# Pairing a minibinder with a superoxide dismutase strand

A tryptophan in a loop marks one end of this site on a Cu-Zn superoxide dismutase from Rhodobacterales. Beside it runs a strand, against which a 63-residue minibinder lays its own first strand.

Target: MTRLSLMTAAALGFASPVIAADSAAMAMMKTAQGADAGVVQIRQAGDGTLFQAELSGLAPGWHSFHVHEAGRCDDGFQAAGGHYAPAGNDHGLMAEGGAHAGDLPNIYVHSNGEAKAEFYSARLSIIGGDAPMMDEEGSAIVIHAQPDTYETEAEAGDRVACGVISQTK

Starting binder: MDYDYVLVQIYDDDDGYIVEGYYKRRGEPRMREDPPRRAPTLAEARAARAAFLARFPALRRRR

Predicted complex (target, then binder):
């Protein structure tokens, strides 16, 4: 039985907190009723992280889209915890004290319940760096009923879809 | 110049794609939102994203 550990973290250096350039992840999104709500593909893209969302089964209109601090979607999605904020910033892309690393722009859901969007974030990473989504607690993507105000109080409303972020590469 | 964040969203609308960029400089209280750009194709939207990101050469998050 030979060791596989030789190829894991050492490709770019010792146990350094280096962002893994080849990393990828995904979130299989589910509604609160357990129905399929689409997939978010996540991959390292240069110095940042690219999210490619293909969503379905959601109410039309604008919705908050956040990375949450725990990789769990149970308890009516409350188990995902708060927004992912390893630096301790306040909420809000436009707020003076913002933003959380997990704060992302609102998504638009079309009248047929579908959305396609891409997000590039220079702050989030999958593995390594200052805001790794695959940390000890993991992370989840949560979509809310209301759009984020982008100010200190998100006013996002109920959590309507959730998916645990899982490393695929 | 360090940034608290740099973000870009691309999403579709009736007539093509919208590209929106966001950034906040470290140590400043105000953030900036780039004016939305419309692109007729996803390839052109992705090119607009690349042009936006090229304005922020210090996007590295590792040391």
């Amino acid at each position: 039985m030979t060791r596989l550990s030789l190829m894991t973290a050492a490709a770019l250096g010792f146990a350094s907190p280096v962002i893994a350039a080849d990393s990828a992840a995904m979130a299989m999104m589910k509604t609160a009723q357990g129905a399929d709500a689409g997939v978010v593909q996540i991959r390292q893209a240069g110095d940042g992280t690219l999210f490619q969302a293909e969503l379905s089964g959601l109410a039309p209109g604008w919705h908050s889209f956040h990375v949450h601090e725990a990789g769990r979607c149970d308890d009516g999605f409350q188990a995902a915890g708060g927004h992912y904020a390893p630096a301790g910033n306040d909420h809000g892309l436009m707020a003076e004290g913002g933003a959380h690393a997990g704060d992302l722009p609102n998504i638009y859901v079309h009248s047929n319940g579908e959305a396609k969007a891409e997000f590039y974030s220079a702050r989030l990473s999958i593995i390594g760096g200052d805001a790794p989504m695959m940390d000890e607690e993991g992370s989840a993507i949560v979509i809310h009923a209301q759009p984020d105000t982008y100010e200190t109080e998100a006013e996002a409303g109920d959590r309507v879809a959730c998916g645990v972020i899982s490393q695929t590469k | 110049m360090d940034y608290d964040y740099v973000l870009v969203q691309i999403y579709d609308d009736d007539d093509g794609y919208i590209v929106e960029g966001y950034y906040k400089r470290r140590g400043e209280p105000r953030m900036r939102e780039d004016p939305p750009r419309r692109a007729p194709t996803l390839a052109e939207a992705r090119a607009a994203r690349a042009a936006f990101l090229a304005r922020f050469p210090a996007l590295r998050r590792r040391r």

All structures and binding outcomes here are computed, with none measured. Each round mutates the parent, the best design so far.

## The paired strands

Round 1. Is predicted binding improved by V8Y/I10Y/I18V/K24R?

Result: It appears not; it worsens. Binder Tyr10 adds contacts with target Ala117 and Glu118, but Arg24 keeps only the Gly98 hydrogen bond where lysine also reached target Glu96. Binder Asp4 and Tyr5 lose hydrogen bonds too, perhaps outweighing the gains.

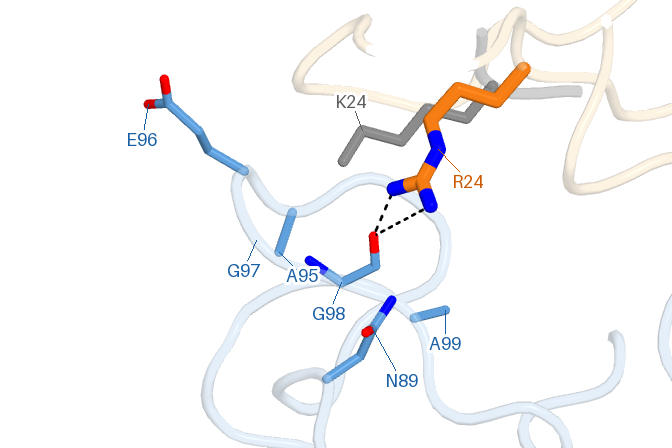
K24R near target Glu96 and Gly98, with the old side chain gray, the new one orange and the target blue. Throughout, dashed lines are the polar contacts of just the one model drawn; a bond that most other predictions lack is treated as absent in the text.

Round 2. Say we engineer D13L/Y22W into the binder. Predicted gain, loss, or no real change?

Result: A large loss. Binder Asp13 only grazed target His110, while Tyr22 rested on target Pro105. The variant cannot be placed reliably, so contacts offer no explanation.

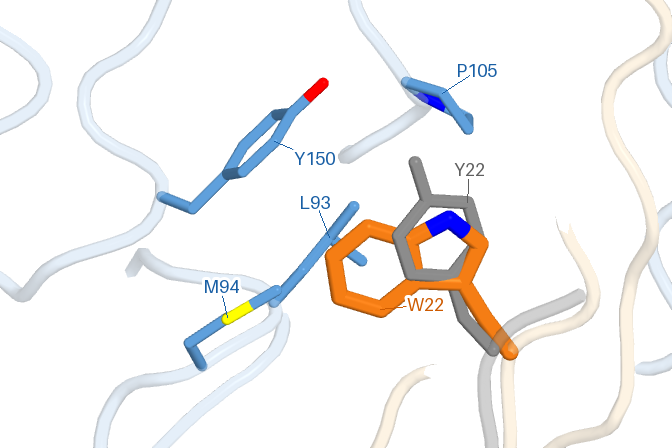
Y22W overlaid on the parent's pose, near target Leu93 and Pro105.

Round 3. Does V6F/D12E/R61A make the binder stick better in the model?

Result: Yes, and it becomes the parent. Binder Phe6 adds packing on target Ala122 to its backbone bond. Glu12 bonds through its backbone to target His110 and Lys116, extending the strand pairing. Both plausibly help, while position 61 hardly touches the target.

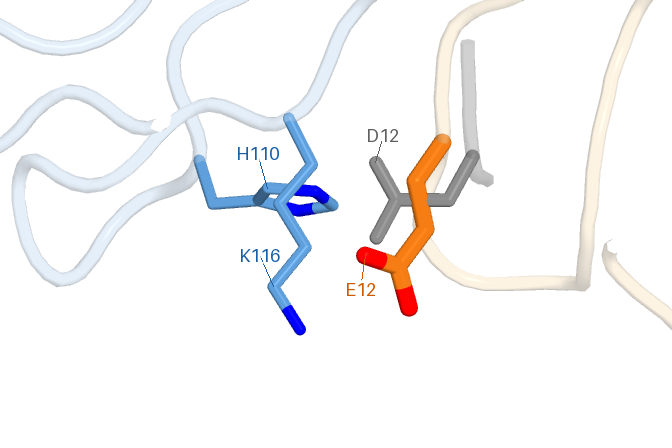
D12E beside target His110 and Lys116.

## The helix and strand around target Glu118

Round 4. Tighter or looser predicted binding after R49M/L53I?

Result: Tighter, giving a new parent. Binder Arg49 formed a salt bridge with target Glu118; Met49 instead lies against Glu118 and Tyr120, and Ile53 keeps leucine's contact with that tyrosine. Nonpolar cover for the ring may be worth more than an exposed charge pair.

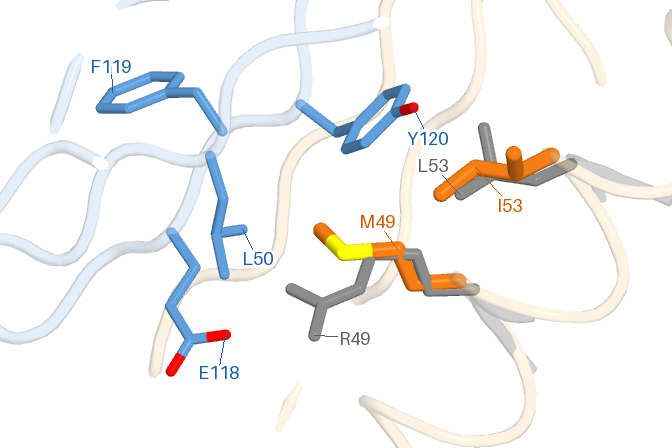
R49M/L53I beside target Glu118 and Tyr120.

Round 5. Is the modelled binding improved by Y5V/I10S/L59V?

Result: It appears not; it worsens greatly. Binder Val5 loses tyrosine's hydrogen bonds to target Gly98 and Ala99, and Ser10 no longer pairs with target Glu118. The binder shifts, suggesting that these smaller side chains hold its strand poorly.

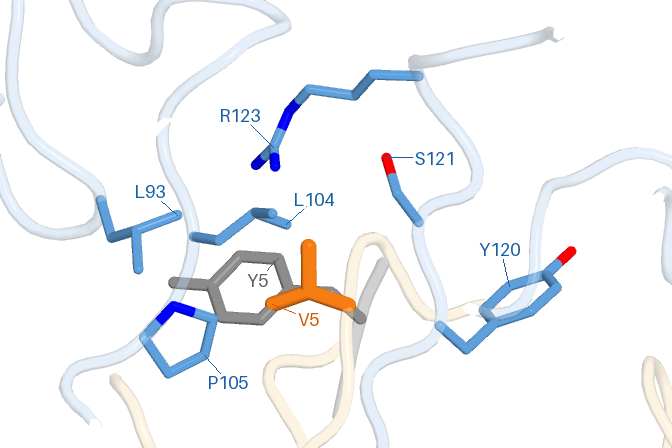
Y5V near target Leu93 and Arg123, with the old binder overlaid on the new pose.

Round 6. Suppose we introduce Q9L/R46M. What change in binding is expected?

Result: A large loss, with no dependable pose. The mutations remove binder Gln9's hydrogen bond to target Asn106 and Arg46's salt bridge to target Glu118. Leaving that acid without a charged partner may be costly, though neither mutation is tested alone.

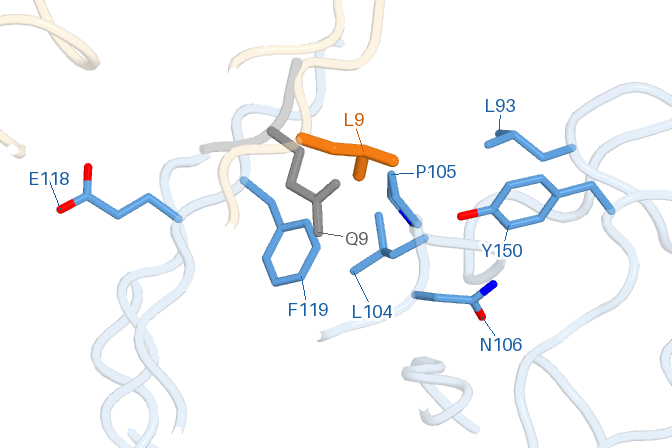
Q9L overlaid on the parent's pose, near target Pro105, Asn106 and Phe119.

Round 7. Does V8Y/Q9V/D13E/R62A strengthen predicted binding?

Result: No, it becomes much weaker. Binder Val9 still touches target Pro105 and Phe119, without the Asn106 bond. Tyr8 keeps its backbone pairing, but binder Met49 leaves target Glu118 and Tyr120, possibly displaced by the new ring.

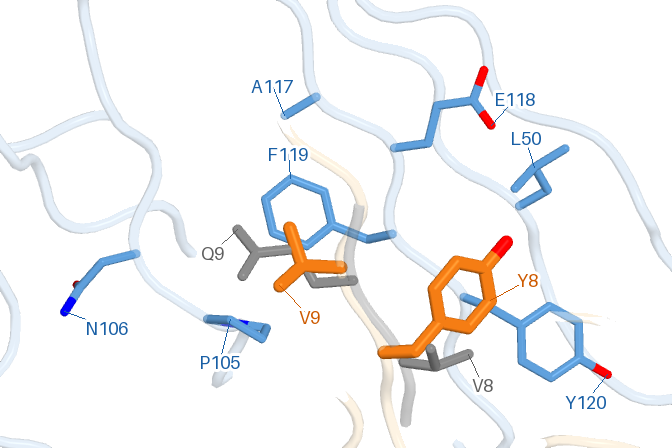
Q9V/V8Y near target Pro105, Phe119 and Tyr120.

## The flanking loops

Round 8. Is binding computed to be tighter or looser after Y11N/Y22W?

Result: Neither, really, so the parent stays. Binder Asn11 trades packing on target Trp62 and Tyr108 for hydrogen bonds to the backbone of Asn106 and Tyr108. Trp22 keeps target Pro105 but loses Leu93 and Met94. Gains and losses may cancel.

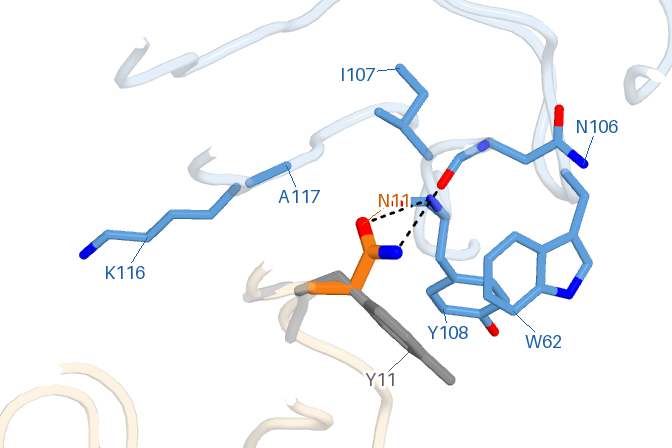
Y11N near target Trp62, Asn106 and Tyr108.

Round 9. Is this binder predicted to improve with I10A/Y22D/M31Y?

Result: It appears not; binding falls sharply. Binder Ala10 keeps its backbone bond, but Asp22 and Tyr31 largely abandon target Leu93 and Met94, and the pose moves. A charged carboxylate is probably poor cover for this greasy patch.

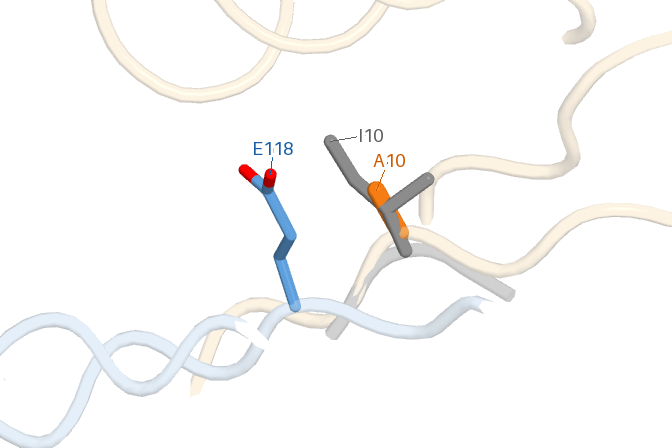
I10A beside target Glu118.

Round 10. Say we make V8I/I10Q/R60N/R63L. Gain, loss, or no real change in the model?

Result: A large loss, and no trustworthy placement. In the parent, binder Val8 and Ile10 pair with target Tyr120 and Glu118, and Arg60 bonds to the backbone of target Asp47. Which mutation matters is unresolved.

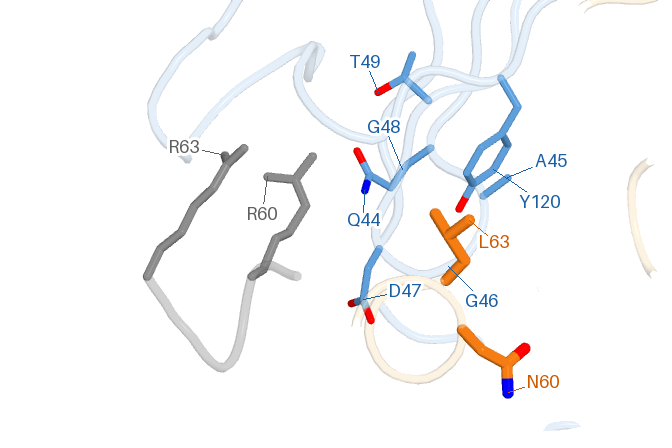
R60N/R63L overlaid on the parent's pose, near target Asp47.

Round 11. Should K24R/I53L/L59H make the binder stick better?

Result: No, predicted binding is worse. Binder Arg24 keeps its bond to target Gly98 but approaches target Arg123, which may repel it. Leu53 still touches target Tyr120 and His59 gains a bond to Asp47, yet binder Met49 leaves Tyr120 and Tyr5 loses its loop bonds.

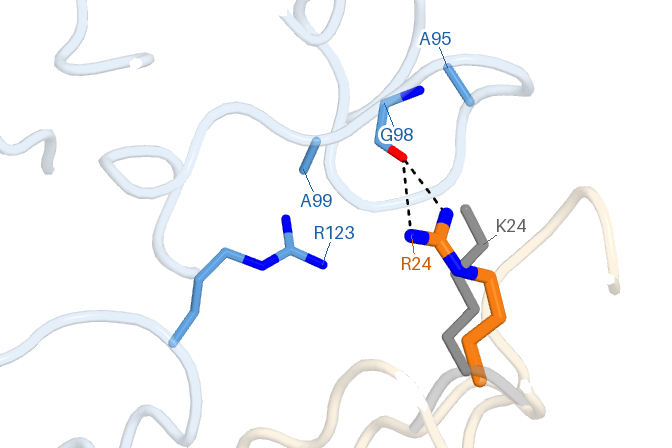
K24R near target Gly98 and Arg123, with the old binder overlaid on the new pose.

## Along the binder's first strand

Round 12. Tighter or looser in the model after L7F/E12D?

Result: Much looser. Binder Phe7 swaps target Pro105 for Leu93, which binder Tyr22 stops touching. Asp12 holds target His110 but loses the pairing with Lys116. Either disturbance could contribute.

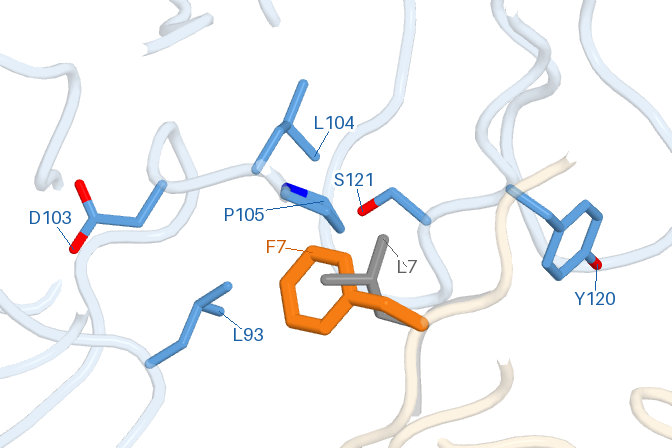
L7F among target Leu93, Leu104 and Pro105.

Round 13. Is computed binding improved by I10Y/D13E?

Result: It appears not; it worsens considerably. Binder Tyr10 again adds contacts with target Ala117 and Glu118, while Glu13 only brushes His110. Binder Tyr5 and Asp14 lose hydrogen bonds at opposite ends, hinting that the strand seats less well.

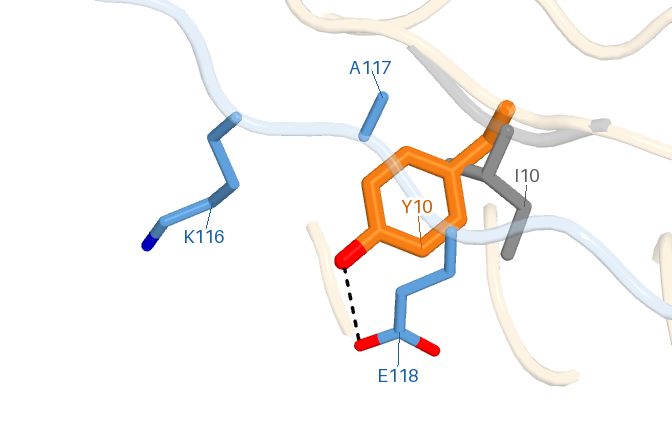
I10Y beside target Ala117 and Glu118.

Round 14. Suppose we introduce F6V/Y11P. Is a gain or a loss predicted?

Result: A large loss. Binder Val6 pairs with target Tyr120 instead of Ala122 as the pose slips, and Pro11 gives up target Trp62 and Tyr108. Proline lacks a backbone NH and generally suits strands badly, a likely contributor.

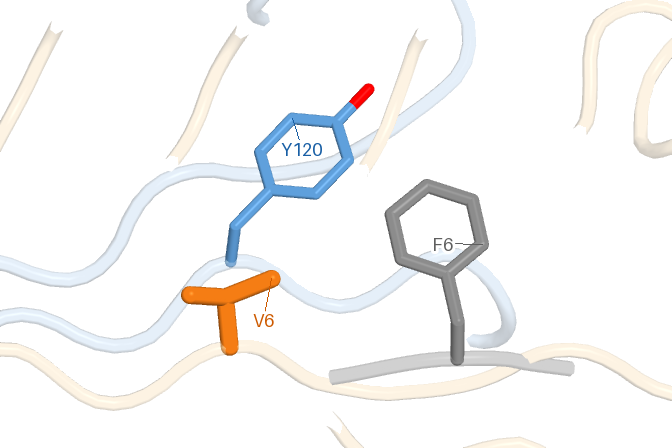
F6V beside target Tyr120, with the old binder overlaid on the new pose.

Round 15. Does E12M/Y17E/E33K/I53T improve the modelled grip?

Result: No, it weakens it. Binder Met12 keeps the backbone bonds to target His110 and Lys116, and positions 17 and 33 remain peripheral. Thr53 still meets target Tyr120, perhaps covering it less well, and binder Arg60 releases Asp47. The contacts give no clear cause.

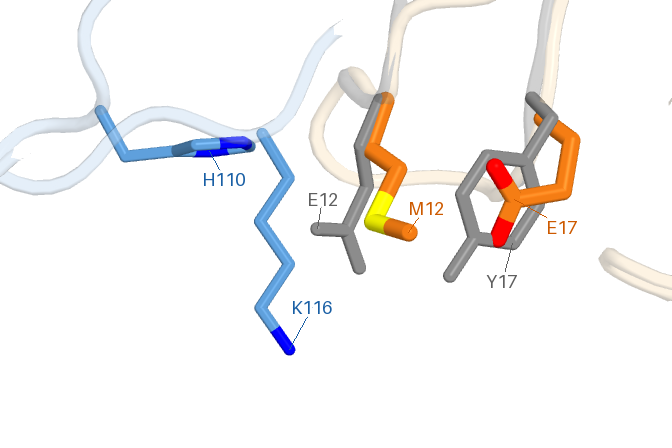
E12M/Y17E near target His110 and Lys116.

Round 16. Tighter or looser predicted binding after L7F/Y22F?

Result: Much looser. Binder Phe7 again moves from target Pro105 to Leu93, and Phe22 loses Leu93. The repeated pattern suggests that a ring at position 7 crowds its neighbour.

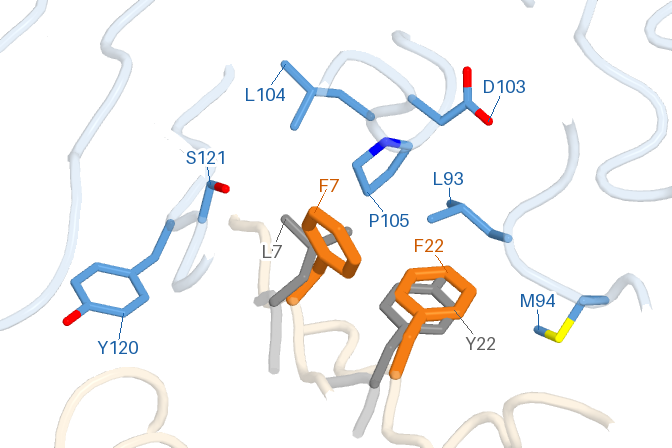
L7F/Y22F near target Leu93, Met94 and Pro105.

Round 17. Is the binder expected to improve with F6L/I10E/R60I?

Result: It appears not; it fares far worse and has no credible pose. Binder Phe6 had covered target Tyr120 and Ala122, and Arg60 had bonded to Asp47. Glu10 would sit opposite target Glu118, so repulsion is one possibility.

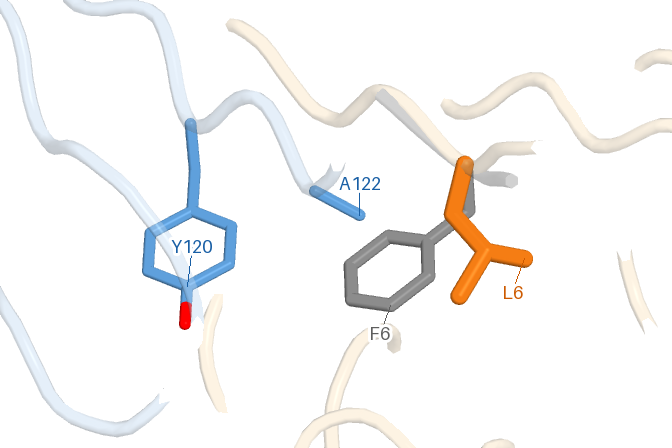
F6L overlaid on the parent's pose, near target Tyr120 and Ala122.

Round 18. Say we engineer in L7I/Q9A/Y11N/D13L. Predicted gain, loss, or no real change?

Result: Gain, and all four are kept. Binder Asn11 bonds to the backbone of target Asn106 and Tyr108, while Leu13 covers Trp62 and Tyr108, much as Tyr11 did. Ile7 and Ala9 retain target Pro105, and Gln9's hydrogen bond proves dispensable here. Combining polar bonds with nonpolar cover may explain the advantage over round 8.

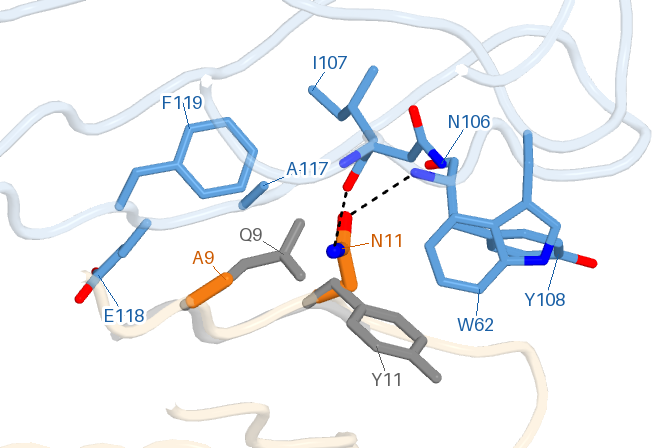
Y11N/Q9A near target Trp62, Asn106, Tyr108 and Phe119.

## The whole interface

The best design combines rounds 3, 4 and 18. It has a confidently modelled interface and is predicted to bind far better than the start.

Best binder: MDYDYFIVAINELDDGYIVEGYYKRRGEPRMREDPPRRAPTLAEARAAMAAFIARFPALRARR

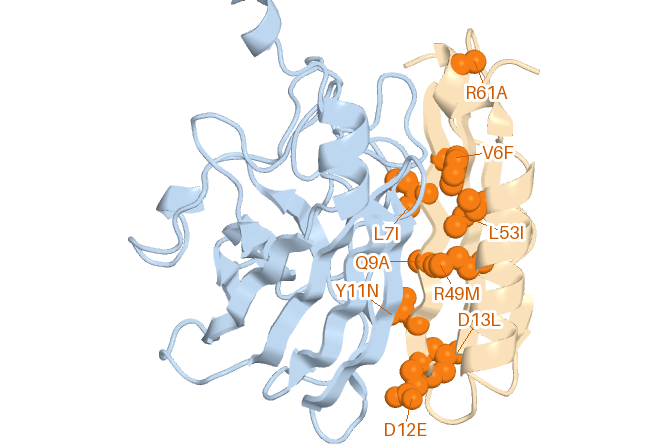
The final complex, target pale blue and binder pale orange, with side chains that differ from the start as orange spheres.

The predictions favor a strand whose positions 6, 8, 10 and 12 pair with target Ala122, Tyr120, Glu118 and Lys116. Binder Phe6, Val8, Ile10 and Glu12 fill those places, with compact, nonpolar Ile7 and Ala9 against target Pro105. Near target Trp62 and Tyr108, the favored pairing is a small amide at binder position 11 and a hydrophobic side chain at 13.

On the flanks, the models favor binder Met49 and Ile53 over target Tyr120, Arg46 opposite Glu118, an aromatic at 22 on the Leu93 and Pro105 patch, and Tyr5 reaching Ala99.

They argue against rings at binder positions 7, 8 and 10, other replacements for Ile10, proline within the strand, an acid at 22 and arginine at 24. Each was tried alongside other mutations, so these cautions remain inferences.